The target is the isochorismatase family protein from Filifactor alocis.

Target sequence: MKNTVLMVIDIQNAGINNRPANKEQFIENVVQLIDCARSNDLEVIHVRQNNPPGGILETGIPGWEIYHEVAPVNDEIIIDKFKCSAFLNTNLSEELQKRGTENIIMAGMRTELCVDTTCRVAFEYGYNVIIPKGCTSTFDTPLSKGEDMAKYFEDSVWNSRFAEVAPLENILNRIRA

Starting binder sequence: SDDEDDEDYQYLRKEFIEEFAPYVIAFAKKHLGKDLTEEDLKNMSPKELKKLKIQFTHKLFIQ

Structure prediction before any mutation:
Amino acid sequence: MKNTVLMVIDIQNAGINNRPANKEQFIENVVQLIDCARSNDLEVIHVRQNNPPGGILETGIPGWEIYHEVAPVNDEIIIDKFKCSAFLNTNLSEELQKRGTENIIMAGMRTELCVDTTCRVAFEYGYNVIIPKGCTSTFDTPLSKGEDMAKYFEDSVWNSRFAEVAPLENILNRIRA
Amino acid sequence: SDDEDDEDYQYLRKEFIEEFAPYVIAFAKKHLGKDLTEEDLKNMSPKELKKLKIQFTHKLFIQ
């Protein structure tokens, strides 16, 4: 895949330790994406949420660190953000432009917050967003199970409007091609 | 499953308290008007703890 990056959003220790929906399968799916990208010269860009002191993702505390199974290697870049959009007050646009990026494969958490916000902003900037099924997750809320939220966004919000939503194996095969 | 015998929920109950107790206690004071202790969390029923976790998570993760 030419002009494409894999973007992994906010998979950090505190979030994972709070057990998002289908945690084990979610992590396994993202690990498959990352391994496939690295094996086929597709760059992995990591996004990391930060909070001010006292926050659950306070910069520098153990809970803030990227989860070990998806951690950056070599010179993979990390985009540190303080709001939902990975583009807001970050160097992400500059980094993507340097790379001539046209397509962004997105994975991470939370489905309806940082992933959705970044997806829609990327769409408005003219990027082709690709979201493999089962590669986002979120938590239960008072009104919705996290599993149902992820499926709703895949099937009813993103696909054909803001992103291409497709089975994971189909996206893995496209990366290998 | 919300079942009290749910193995994943019981396992999460221990790990959740170990990781997040200071944040949960602060959340409860600020948003629920309750002065909870870590011992209170350990003594909560699984159902009560799960409800508190959902409220805590809704307010504090990725604001």

Every structure and binding outcome here comes from computation rather than experiment.

Problem: Binder Phe20, in helix 1, packs against target Ala14, Asn17, Asn18 and Ile56. Is the target predicted to be bound less tightly after Phe20Gln?

Solution: Yes, less tightly, so the starting design remains the baseline. Gln20 hydrogen-bonds to target Asn18, which probably cannot repay the lost ring packing.

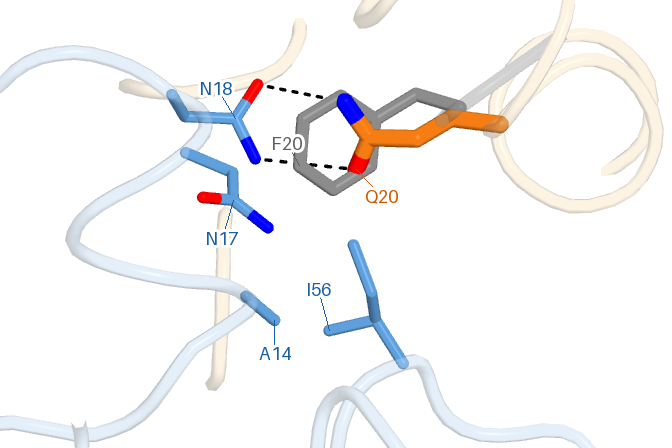
Phe20Gln, with the old side chain gray, the new one orange, and target Ala14, Asn17, Asn18 and Ile56 blue. The close-ups each come from a single predicted structure, whose polar contacts are dashed; the text counts only contacts that most of the models share.

Problem: Binder Lys53, in helix 3, packs on target Asn18 and hydrogen-bonds to its backbone. Binder Phe61, in the final loop, contacts target Ala14, Gly15, Asn18, Ile56, Arg110 and Phe139. Would Lys53Pro/Phe61Arg be expected to mature affinity?

Solution: No, predicted affinity erodes sharply, and no reliable complex emerges. Proline may distort the helix, and arginine may bury a charge, but their effects cannot be separated.

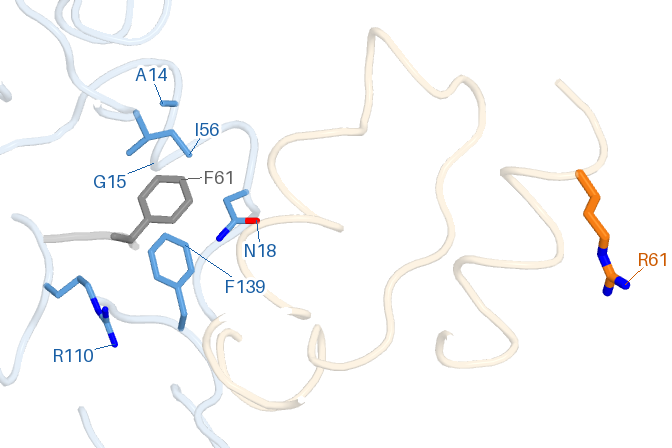
Phe61Arg laid onto the earlier pose, near target Ile56, Arg110 and Phe139.

Problem: Binder Phe16, in helix 1, only grazes target Asn18. Would the Phe16Trp variant be predicted to outcompete the baseline?

Solution: Yes, plausibly it would, and it becomes the baseline. Trp16 hydrogen-bonds to target Asn18, likely through the ring NH that phenylalanine lacks.

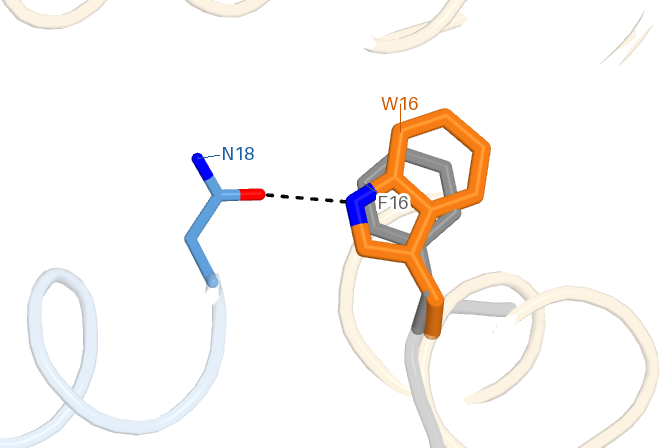
Phe16Trp beside target Asn18.

Problem: Binder Phe61 lies against target Ala14, Gly15, Asn18, Ile56 and Phe139, and its backbone bonds to Arg110. Is Phe61Tyr predicted to make the binder stickier?

Solution: No, likely unchanged, and the baseline stays. Tyr61 settles against target Ile56, Leu57 and Arg110, apparently trading one patch for a comparable one.

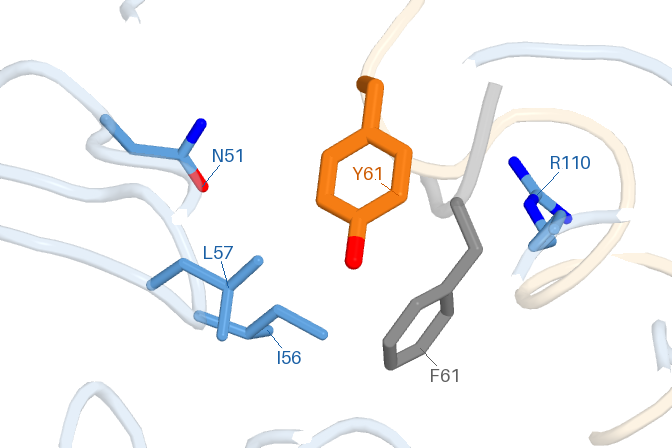
Phe61Tyr near target Ile56, Leu57 and Arg110, with the old binder laid onto the new pose.

Problem: Binder Tyr11, in helix 1, hydrogen-bonds to the target's Asn17 backbone and packs on Arg19. Is Tyr11Leu bad news for predicted binding?

Solution: No, neither good nor bad, and it is not kept. Leu11 makes no lasting contact, and binder Glu15 loses its salt bridge to target Arg19. These contacts seem dispensable, though a new backbone bond from binder Gln63 to target Cys114 may compensate.

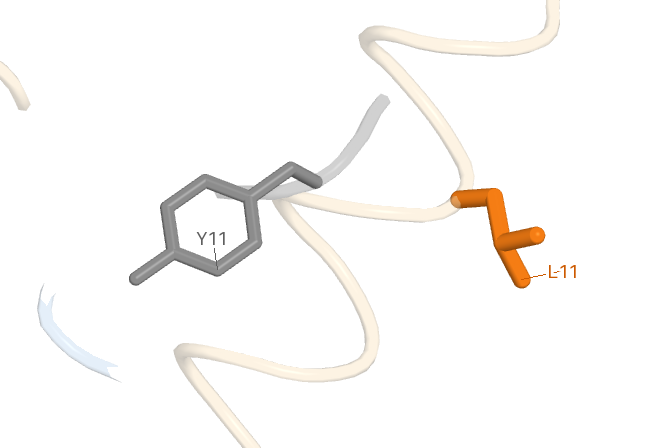
Tyr11Leu, with the old binder laid onto the new pose and no target residue close enough to draw.

Problem: Binder Phe20 and Phe61 both pack on target Ala14, Asn18 and Ile56, among others. With Phe20His/Phe61Tyr, would you expect a stronger or weaker binder?

Solution: Much weaker, by prediction. His20 keeps target Asn17 and Asn18 but loses Ala14 and Ile56, while Tyr61 rests on Ile56 and Leu57. Since Phe61Tyr alone was tolerated, the smaller, more polar histidine is the likelier cause.

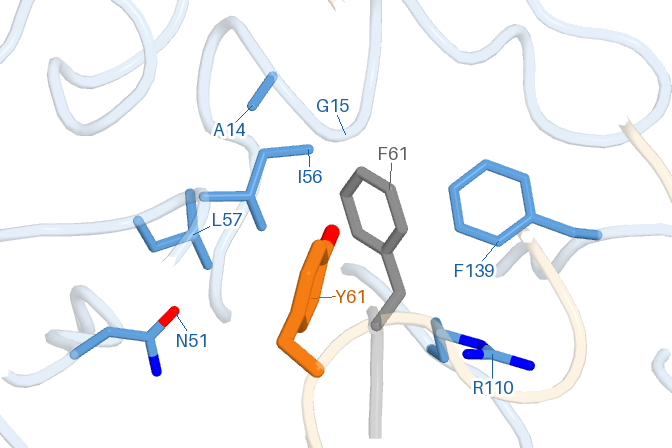
Phe61Tyr near target Ile56, Leu57, Arg110 and Phe139.

Problem: Binder Lys53 bonds to the target's Asn18 backbone, and the binder's terminal Gln63 touches target Lys83. Does modelled binding loosen after Lys53Leu/Gln63Ile?

Solution: Yes, greatly. Ile63 packs on target Asp10, Gln49, Leu57, Met109 and Arg110, but Leu53 cannot form lysine's side-chain bond and hardly reaches Asn18. That loss may outweigh the added packing, although neither edit is isolated.

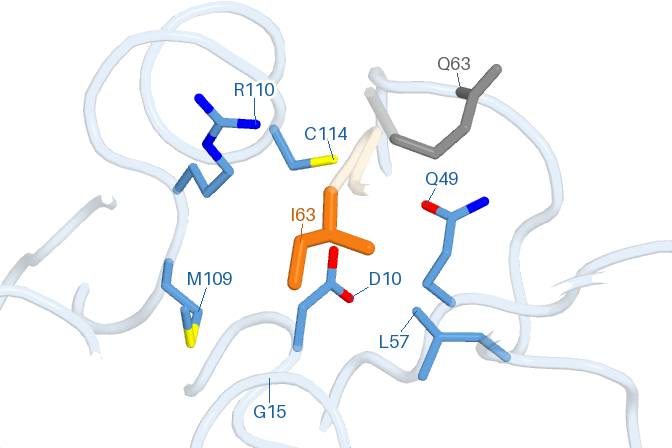
Gln63Ile among target Asp10, Gln49, Leu57, Met109 and Arg110.

Problem: Binder Lys53 both bonds to and packs on target Asn18, while binder Ile62, in the final loop, brushes target Cys84, Arg110 and Leu113. Would Lys53Arg/Ile62Leu count as affinity-maturing in the model?

Solution: No, it erodes predicted affinity. Arg53 bonds to the backbones of target Asn18 and Arg19 but stops packing on Asn18, and Leu62 packs on Leu113. That lost packing, or the broken salt bridge between binder Glu15 and target Arg19, may contribute, but the cause is unclear.

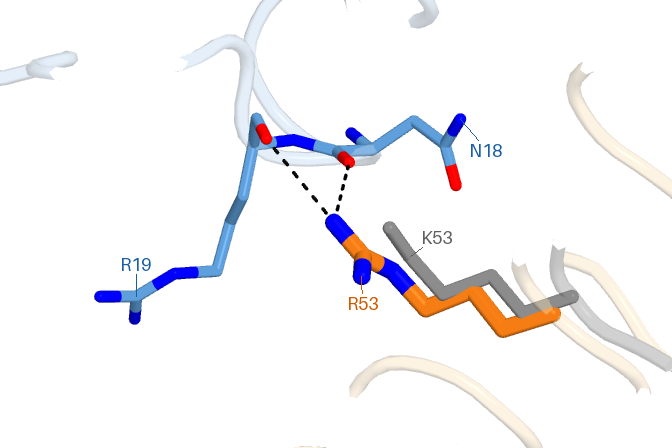
Lys53Arg beside target Asn18 and Arg19.

Problem: Binder Thr57, in helix 3, hydrogen-bonds to target Asn18 and packs on Phe139. Would the Thr57Asn variant be expected to beat the baseline for the target?

Solution: Yes, plausibly it would, and the edit is carried forward. Asn57 keeps both contacts, bonds to the target's Asp140 backbone, and makes a bond from its own backbone to Arg110. Its longer amide, both donor and acceptor, probably bridges these polar groups better.

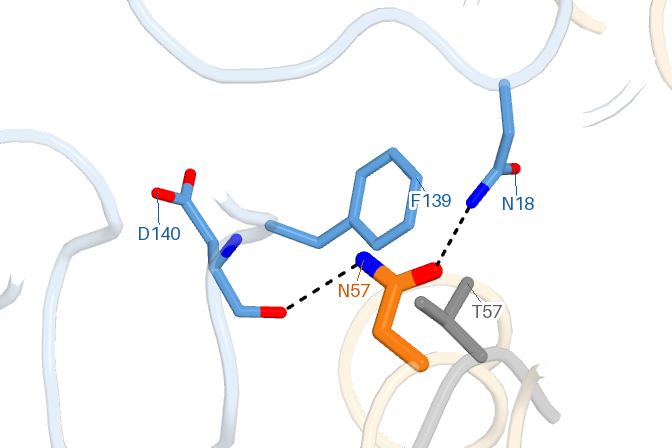
Thr57Asn with target Asn18, Phe139 and Asp140.

Problem: Binder His58, in helix 3, packs on target Thr141 and Pro142. Binder Phe61 now packs on target Gly15, Ile56, Leu57, Arg110 and Phe139. Is His58Asp/Phe61Met likely to make the modelled binder stickier?

Solution: Yes, likely stickier, and both edits join the baseline. Asp58 keeps histidine's contacts. Met61 only skims target Asn51, while binder Ile62 takes over Ile56, Leu57 and Phe139. The loop may fit better this way, but neither edit can claim the gain alone.

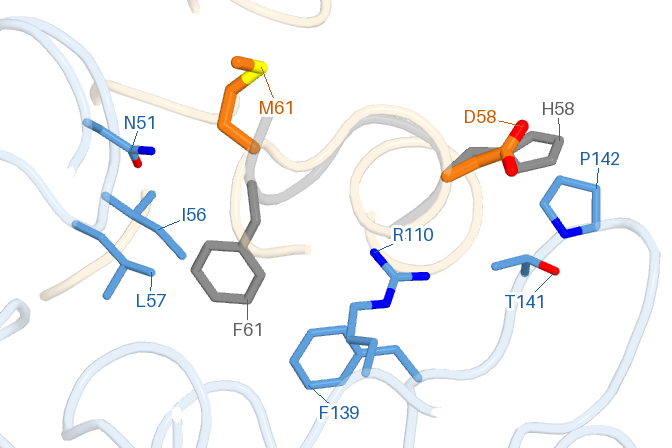
His58Asp/Phe61Met with target Asn51, Ile56, Leu57, Phe139, Thr141 and Pro142.

Problem: Binder Glu19, in helix 1, packs on and hydrogen-bonds to target Asn17. Would Glu19Ile be bad news for computed binding?

Solution: No, nor good news, so Glu19 stays. Ile19 still packs on target Asn17, suggesting that the hydrogen bond adds little.

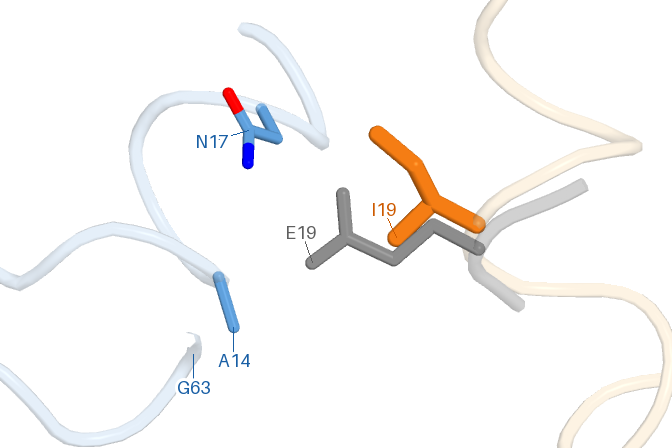
Glu19Ile near target Ala14, Asn17 and Gly63.

Problem: Binder Trp16 and Lys53 both hydrogen-bond to target Asn18. Would you call Trp16His/Lys53Thr a stronger or weaker predicted binder?

Solution: Far weaker, with no trustworthy placement on the target. Both replacements are shorter and may fail to reach Asn18, though their shares of the loss are unknown.

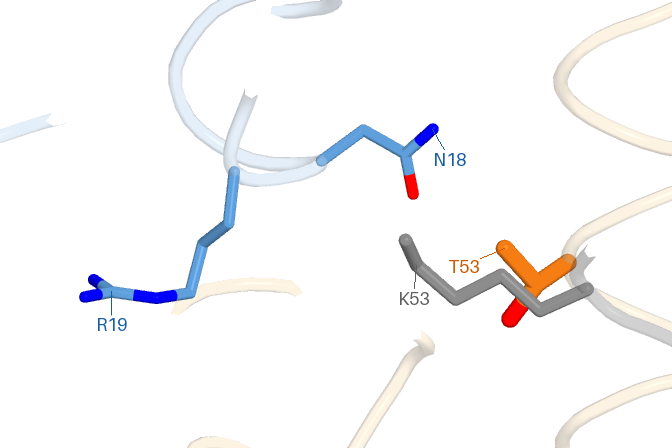
Lys53Thr near target Asn18 and Arg19.

Problem: Binder Leu60, in the final loop, packs on target Ile56 and Phe139. Is a looser hold predicted after Leu60Ala?

Solution: No, an equally tight one, and the baseline stands. Ala60 scarcely meets target Ile56, but binder Phe56 and Met61 now pack there, perhaps making up the difference.

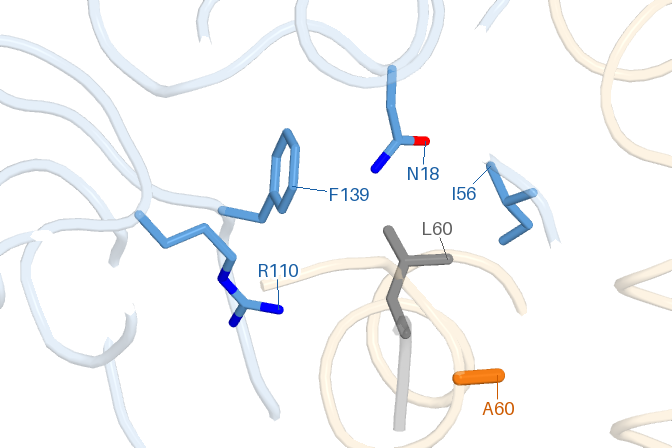
Leu60Ala near target Ile56 and Phe139.

Problem: Binder Lys53 still packs on target Asn18 and bonds to its backbone. Would Lys53His be expected to mature affinity?

Solution: No, predicted affinity stays flat, and Lys53 is retained. His53 preserves both interactions and also bonds to the side chain of target Asn18. This suggests that hydrogen bonding with close packing matters more here than a full positive charge.

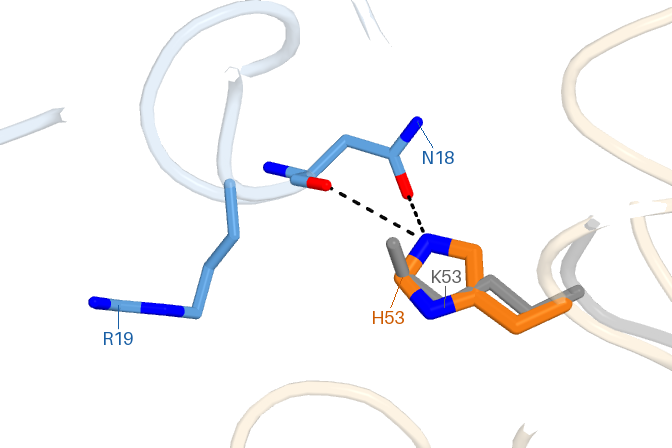
Lys53His beside target Asn18 and Arg19.

Problem: Binder Trp16 bonds to target Asn18, and binder Phe20 covers target Ala14, Asn17, Asn18 and Ile56. Would Trp16Ala/Phe20Leu outcompete the baseline in the model?

Solution: No, plausibly it would lose by a wide margin. Ala16 has no stable contact, and Leu20 touches only target Asn18. Removing both rings probably leaves this surface poorly covered.

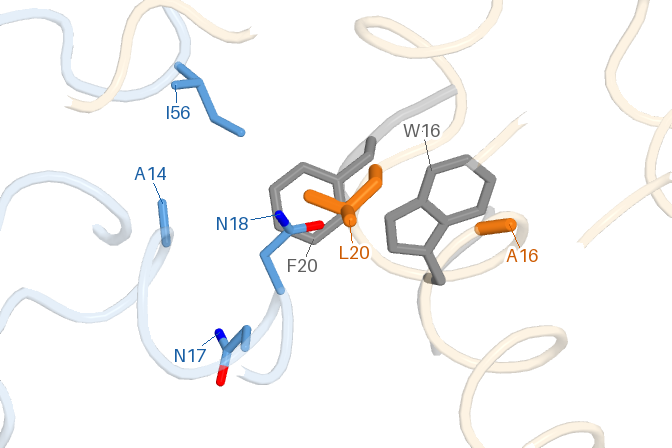
Trp16Ala/Phe20Leu with target Ala14, Asn17, Asn18 and Ile56.

Problem: Binder Phe20 spans target Ala14, Asn17, Asn18 and Ile56. Is Phe20Leu alone predicted to make the binder stickier?

Solution: No, likely far less sticky. Leu20 keeps target Asn18 and Ile56 but loses Ala14 and Asn17. Hydrophobicity alone seems insufficient, and the results with glutamine and histidine also point to a need for a broad nonpolar ring.

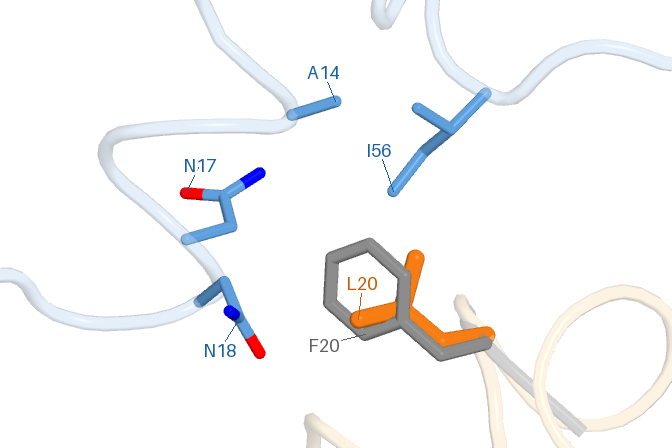
Phe20Leu with target Ala14, Asn17, Asn18 and Ile56.

Problem: Binder Ile62 now packs on target Gly15, Ile56, Leu57 and Phe139. Is Ile62Leu bad news for predicted binding?

Solution: No, it is about neutral and is not adopted. Leu62 holds no consistent contact, and binder Gln63 loses its backbone bonds to target Arg110 and Cys114. The contacts do not explain why this costs so little.

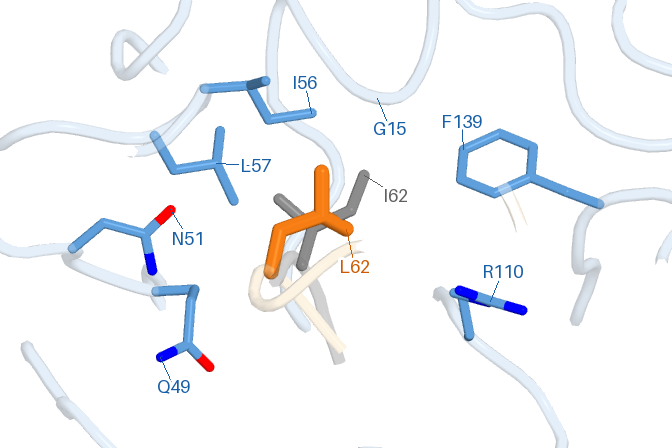
Ile62Leu near target Gly15, Ile56, Leu57 and Phe139.

The best design is Phe16Trp/Thr57Asn/His58Asp/Phe61Met, which has a confidently modelled interface and is predicted to bind far better than the starting design.

Final binder sequence: SDDEDDEDYQYLRKEWIEEFAPYVIAFAKKHLGKDLTEEDLKNMSPKELKKLKIQFNDKLMIQ

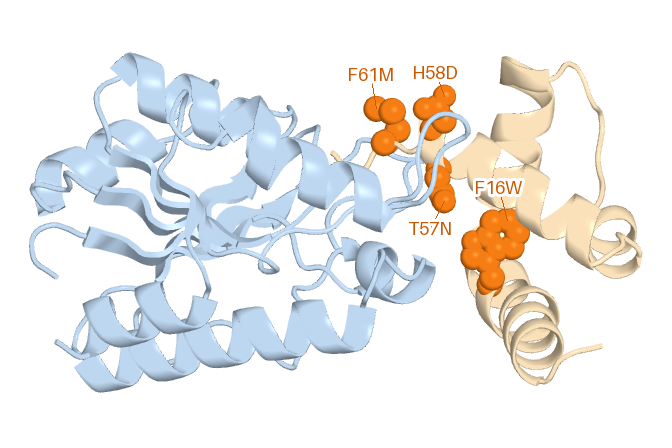
The final complex, with the target pale blue, the binder pale orange and the changed side chains as orange spheres.

The predictions favor a binder that surrounds target Asn18 and covers the nearby Ile56 and Phe139. On helix 1, they favor phenylalanine at binder position 20 for broad packing and tryptophan at 16 for a hydrogen bond. On helix 3, they favor a side chain at 53 that both bonds to and packs on target Asn18, such as lysine or histidine, and asparagine at 57 to link target Asn18 with Asp140. Binder Asp58 and Met61 are favored as a pair, while binder positions 11, 19, 60 and 62 each tolerate the single edit tried there.

The predictions disfavor glutamine, leucine and probably histidine at binder position 20. They also advise caution with shrinking Trp16 or placing proline, leucine, threonine or arginine at 53, although those edits were only tried alongside others.